Mutating a minibinder against a DUF1801 protein

The target is a DUF1801 domain-containing protein from Bacteroidota, and the sequence used may be just one domain of it.

Target sequence: MANYKFVSVDDYSRHIPKEHSKQFSELRNNIKSTIPEAEEIISYNMPAYKYNGILVYFAFFPNHIEFYPTPSGIAKFKEQLRDFVFAKGSIKFSFDKELPKKLIEDICKFRLDEKKRNKKTNH

The site centres on target strands bearing M46, Y57, F61, E66 and Y68. Around them lie Y44, P62 and K88 in loops, H15 and P71 in helices, and the target's N-terminal segment. The binder, a helical protein of 64 residues, meets this surface mainly through its first helix.

Starting binder: MNDKSYKKYKKNLDKMKPFIDMLILFEAGENVDVAEFLEELEKSDLDPEVKRDLFESLVKVLNR

Computed backbone of the complex, before any changes:
Amino acid sequence: MANYKFVSVDDYSRHIPKEHSKQFSELRNNIKSTIPEAEEIISYNMPAYKYNGILVYFAFFPNHIEFYPTPSGIAKFKEQLRDFVFAKGSIKFSFDKELPKKLIEDICKFRLDEKKRNKKTNH
Amino acid sequence: MNDKSYKKYKKNLDKMKPFIDMLILFEAGENVDVAEFLEELEKSDLDPEVKRDLFESLVKVLNR
Repeated sequence: MANYKFVSVDDYSRHIPKEHSKQFSELRNNIKSTIPEAEEIISYNMPAYKYNGILVYFAFFPNHIEFYPTPSGIAKFKEQLRDFVFAKGSIKFSFDKELPKKLIEDICKFRLDEKKRNKKTNH
Repeated sequence: MNDKSYKKYKKNLDKMKPFIDMLILFEAGENVDVAEFLEELEKSDLDPEVKRDLFESLVKVLNR
């Protein structure tokens, strides 16, 4: 974004509409507490969590939250996603429903473990 | 001034999503059609500054 780029997730949070700020804090805190080893950054102008590459992103769109565990995160948890709208690399969360806290935690842990294994295969 | 830039960003945000989704898939190593990305970006009614930023993001992903 040449016009406006967030410099941190704190900066991103200041632009979240008041009616969604609680869900934003819940999602952010759930991720941070689950994968504290990950660096919280901005990527594609969205909150992202990095450990040997990006583990997950999320963004607040005007009408929903998108969570991006990337394709391996979707593939691993496909059975648990049957009640969600999801794509190859992302899951849609409705503002009208509680965030699936346990599922988000399990996905984040899986992604972290996956990136730790890739680090071990260094030749 | 920054407020005007943010209003432009927010206005474009839903239109940007398909491109962001593709960029994340590219970065994850999935096969995505670069020519289609560029064609759809050119045809989109996104603001020119937003198109430029998405194009630069594509170049960064392609250079990895």

Every structure described here, and every gain, loss or lack of change, is a computational estimate rather than a measurement. Each candidate is made from the best design so far, the incumbent, and compared with it. Mutations are always in the binder, and target residues are marked as such.

1. L13→E, M16→F and E49→K together make the candidate less likely to bind, by the model. In the first helix, L13 lies against target F61. Glutamate still reaches that ring and adds target P62, but a charge may suit this nonpolar patch poorly. Positions 16 and 49 have no lasting target contact before or after, while binder D14 and S57 lose theirs. The cost cannot be assigned to one mutation, and the starting design stays.

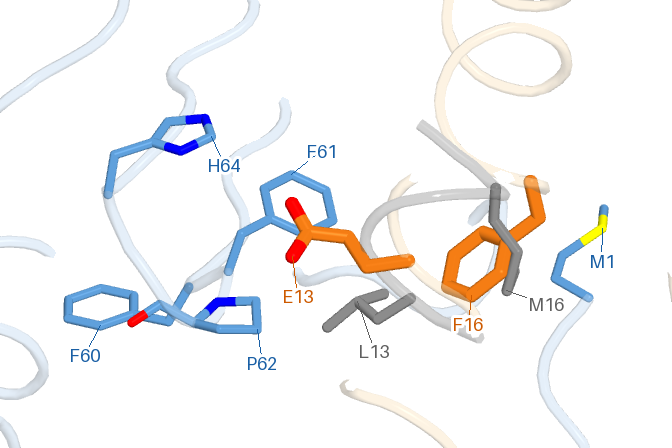
L13→E and M16→F near target F61, P62 and H64, with old side chains in gray, new ones in orange and target residues in blue. In every panel, a dashed line is a polar contact in that particular model; the text goes by what most predictions agree on, which may be fewer bonds.

2. S5→A is predicted to be neutral. Near the start of the first helix, serine only grazes target N3, whereas alanine rests on target N3 and Y4. Binder A28 meanwhile loses target P71. The serine hydroxyl appears dispensable, but the incumbent is unchanged.

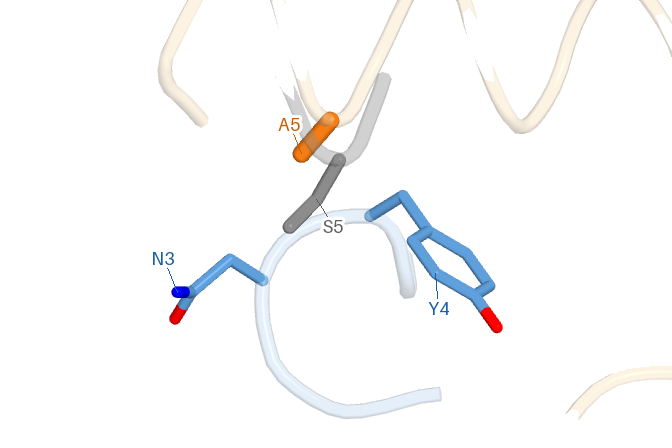
S5→A beside target N3 and Y4.

3. Combining D14→E, V50→I and S57→E leaves the candidate about as likely to bind, by the model. Position 14 keeps its contact with target P62. In the third helix, position 57 stays on target Y44, and I50 merely brushes target N3. The longer side chains find little new to hold, and none is kept.

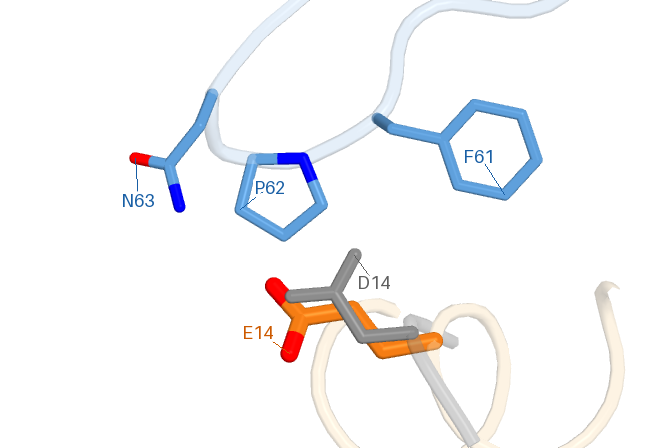
D14→E with target F61, P62 and N63.

4. The set Y6→Q, K17→H and L25→N is predicted to be strongly deleterious and is dropped. Along the first helix, Y6 sits against target H15, which glutamine hardly reaches. Histidine at 17 gains a hydrogen bond to target Y68 but gives up the lysine's salt bridge to target E66, and binder D21 switches from target Y68 to S90. N25 keeps target P71 but loses K88. Lost charge pairing and reduced nonpolar contact could both contribute.

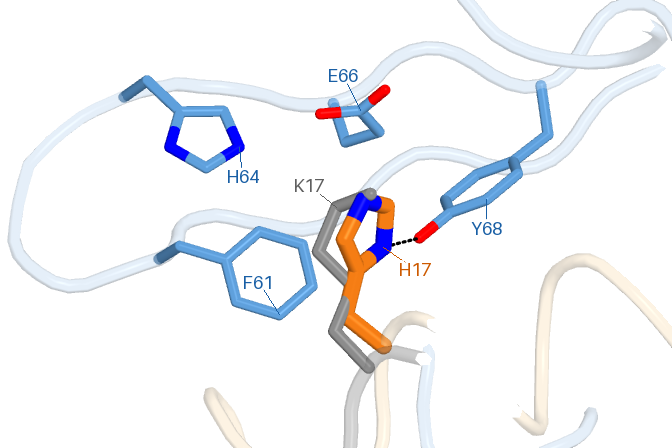
K17→H among target F61, H64, E66 and Y68.

5. With D14→E, D21→E and E27→K, the candidate is less likely to bind, by the model. Position 14 again stays on target P62. Lengthening residue 21 moves its hydrogen bonding from target Y68 to S90 and the backbone of G89. Further along the helix, E27 hydrogen bonds to target Y44 and Y57, but lysine, which cannot accept such bonds, only skims them. Disrupted bonding to the tyrosines is a plausible cause, and the incumbent stands.

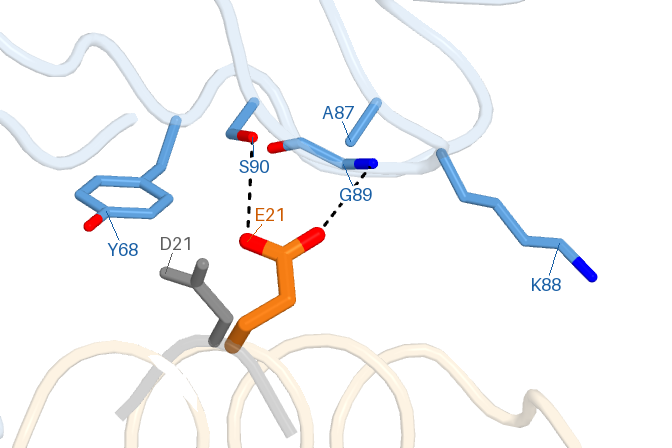
D21→E near target Y68, G89 and S90.

6. I24→V is predicted to be beneficial. This first-helix isoleucine lies against target Y44, Y57 and Y68. Valine, one carbon smaller, keeps Y57 and Y68 and releases Y44, while binder A28 loses target P71. A nonpolar side chain suits these rings, but the contacts do not explain the gain. The V24 design becomes the incumbent.

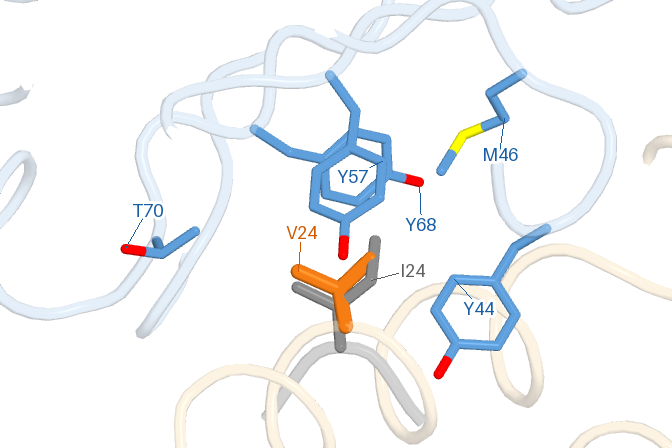
I24→V among target Y44, M46, Y57 and Y68.

7. For E56→G, the predicted effect is neutral. Neither residue at this third-helix position holds a stable contact with the target, although binder Y9 picks up target Y4. Glycine generally destabilizes helices, yet no net cost shows here. The incumbent keeps E56.

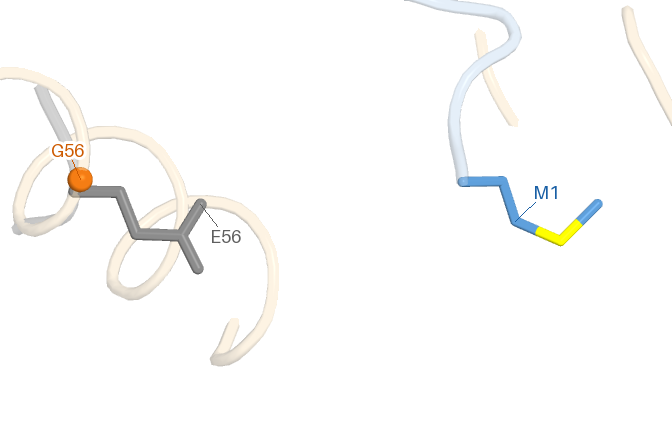
E56→G, shown with target M1.

8. E30→D makes the candidate neither more nor less likely to bind, by the model. In the loop after the first helix, E30 touches target P71 and forms a salt bridge with target K88. The shorter aspartate loses the proline but preserves the bridge, suggesting that either acid can serve. E30 remains.

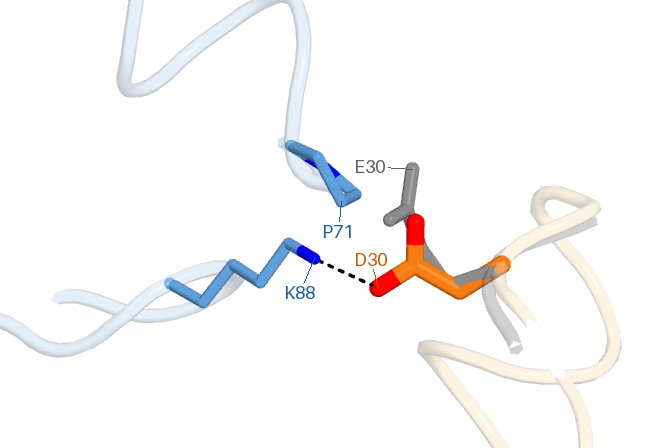
E30→D beside target P71 and K88.

9. Y6→L, Y9→I and L13→I jointly leave the candidate far less likely to bind, by the model, and are discarded. In the incumbent, Y6 lies on target H15 and hydrogen bonds to its backbone, while Y9 rests on target F6. Leucine at 6 makes no lasting contact, and isoleucine at 9 only grazes target M1. Position 13 keeps target F61 and P62. The lost tyrosines are therefore the likelier cause: their replacements are hydrophobic but lack the ring's reach and its hydroxyl.

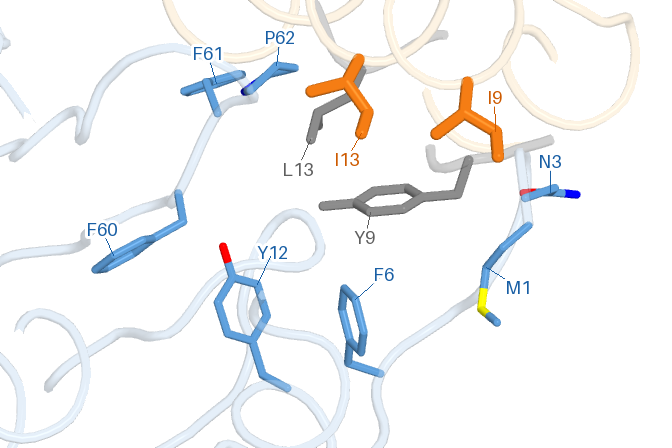
L13→I and Y9→I near target M1, F6, F61 and P62.

10. A neutral effect is predicted for L25→I. Late in the first helix, both isomers lie against target P71 and K88. Proline's ring and lysine's hydrocarbon stem seem to accept either branching pattern, and L25 is retained.

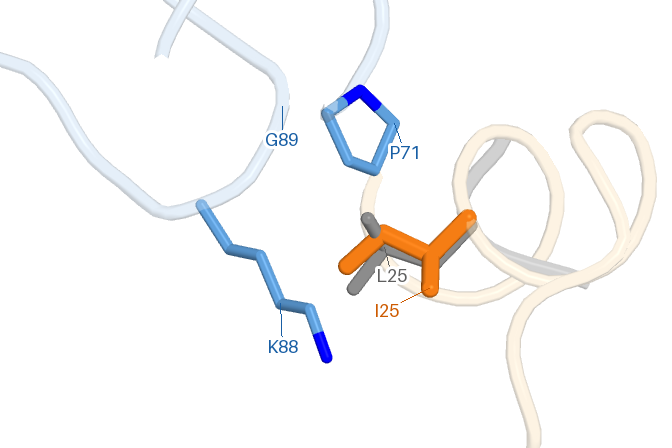
L25→I with target P71, K88 and G89.

11. N2→R, I20→V and E49→A are predicted to be neutral as a group. Arginine near the binder's N-terminus gains only a glancing contact with target H15. Valine at 20 keeps target M46, and alanine at 49 keeps target A2. The smaller side chains thus preserve the existing contacts, and the incumbent continues unchanged.

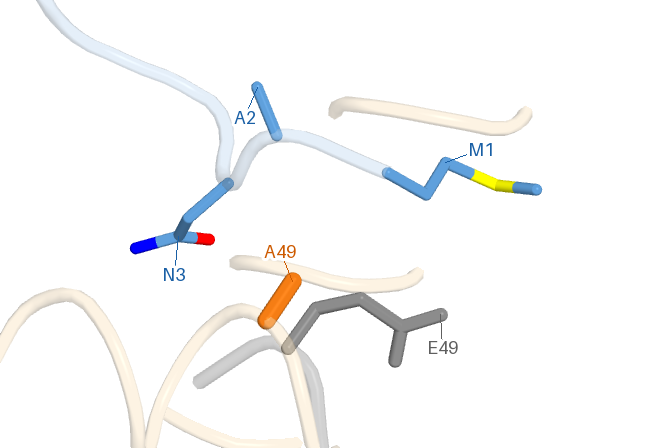
E49→A near target M1, A2 and N3.

12. After E27→Q, the candidate is about as likely to bind as before, by the model. Glutamine, like the incumbent's glutamate, lies against target Y44 and hydrogen bonds to it. An amide oxygen can also accept a hydrogen bond, so the negative charge appears optional. The mutation is not carried forward.

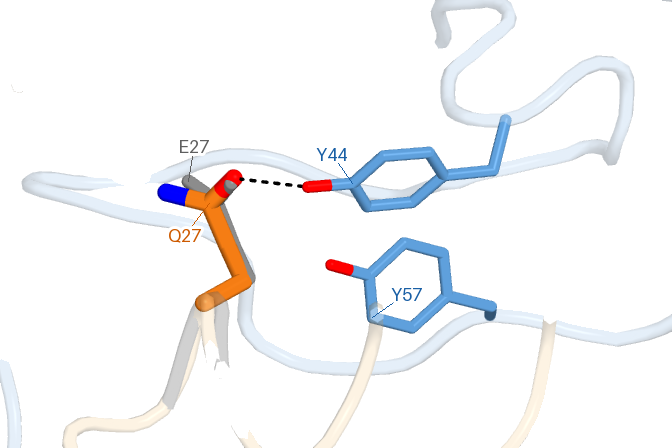
E27→Q beside target Y44 and Y57.

13. L23→K, on its own, is predicted to be strongly deleterious. This first-helix leucine rests on target Y44, and so does the lysine, so no lost contact accounts for the drop. One possibility is that a charged tip is costly where leucine offers a wholly nonpolar surface, either to the tyrosine or to the binder's own core. L23 stays.

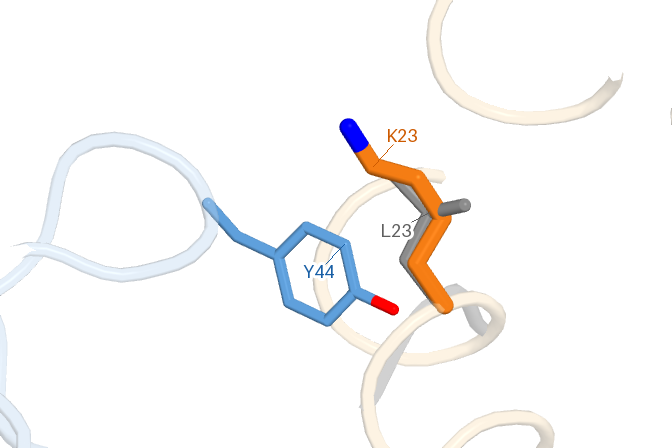
L23→K against target Y44.

14. V24→L comes out neutral in the prediction. Leucine keeps target Y57 and Y68 and adds Y44 and M46, while binder S5 and Y9 engage target Y4 and binder A28 regains target P71. More contact does not ensure a better design. Since leucine is as large as the original isoleucine, size alone cannot explain valine's earlier gain either. V24 is kept.

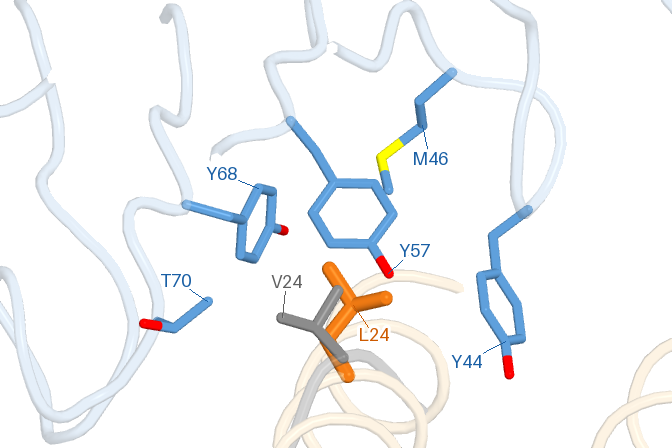
V24→L among target Y44, M46, Y57 and Y68.

15. The candidate carrying I20→R, A28→L and E49→Y is much less likely to bind, by the model. Arginine keeps target M46 and adds a hydrogen bond to the backbone of target Y44, but brings charge to a nonpolar contact. L28 presses on target T70, which alanine only skims, and Y49 loses target A2. Binder D14 and K17 also lose target P62 and H64, respectively. The bulkier residues may together unseat the first helix, and the incumbent holds.

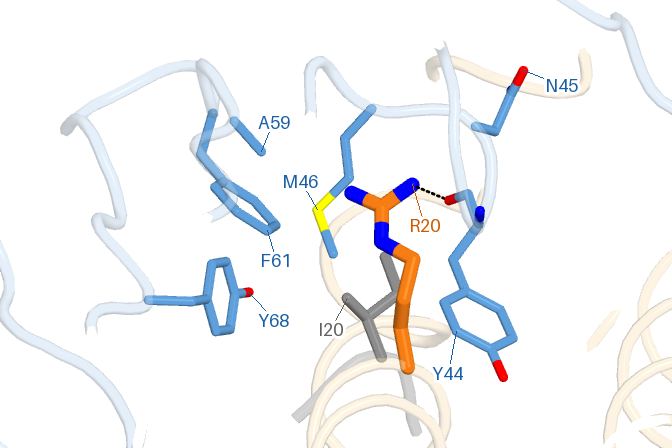
I20→R near target Y44, M46, F61 and Y68.

16. E27→D, E49→D and D53→M are together predicted to be beneficial. Aspartate at 27 keeps its hydrogen bond to target Y44 and adds one to Y57. In the third helix, E49 touches only target A2, whereas D49 also reaches target M1 and Y4 and hydrogen bonds to the A2 backbone. Position 53 trades a hydrogen bond to target N3 and a salt bridge to target K5 for methionine's nonpolar contact with target Y4. Binder M1 also gains target K5, F6 and D11. A closer fit to the target's N-terminal segment may help, though no single mutation can be credited. This candidate becomes the incumbent.

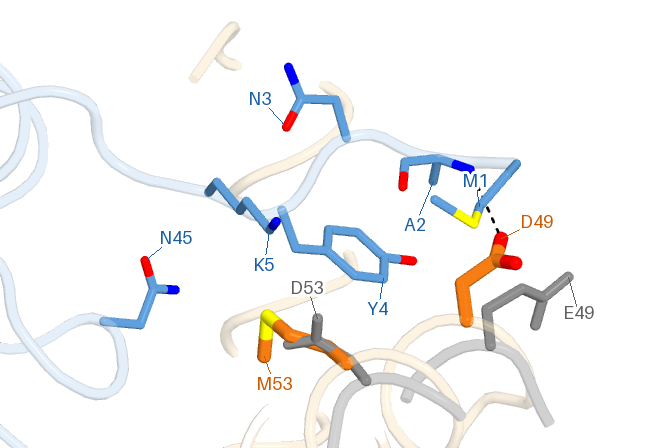
E49→D and D53→M beside target M1, A2, N3, Y4 and K5.

The best design overall is that last incumbent, carrying I24→V, E27→D, E49→D and D53→M. By the model, it is far more likely to bind than the starting design, and its interface is predicted with confidence.

Final binder: MNDKSYKKYKKNLDKMKPFIDMLVLFDAGENVDVAEFLEELEKSDLDPDVKRMLFESLVKVLNR

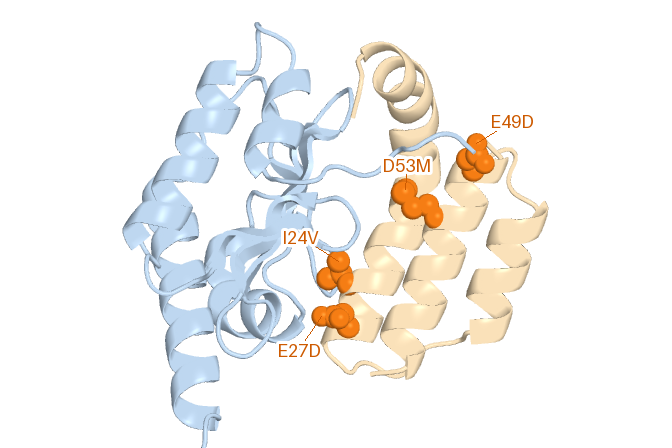
The final complex, with the target in pale blue, the binder in pale orange and side chains that differ from the start as orange spheres.

Against this target, the predictions favor a first helix with a nonpolar face: leucine at binder position 23 on target Y44, valine or leucine at 24 on target Y57 and Y68, isoleucine or valine at 20 on target M46, and leucine or isoleucine at 25 on target P71. Polar partners border that face. Binder position 27 suits a hydrogen-bond acceptor for target Y44, and position 30 takes either acid opposite target K88.

Other preferences rest on combined mutations and are less certain. The predictions favor keeping binder K17 paired with target E66, binder D21 bonded to target Y68, and tyrosines at 6 and 9 against target H15 and F6. They also favor binder D27 together with D49 and M53, the latter pair meeting the target's N-terminal segment around Y4. The clearest thing to avoid is lysine at binder position 23. Charges at 13 or 20, lysine at 27 and loss of the binder's tyrosines at 6 and 9 also call for caution, since each appears only in candidates predicted to be deleterious.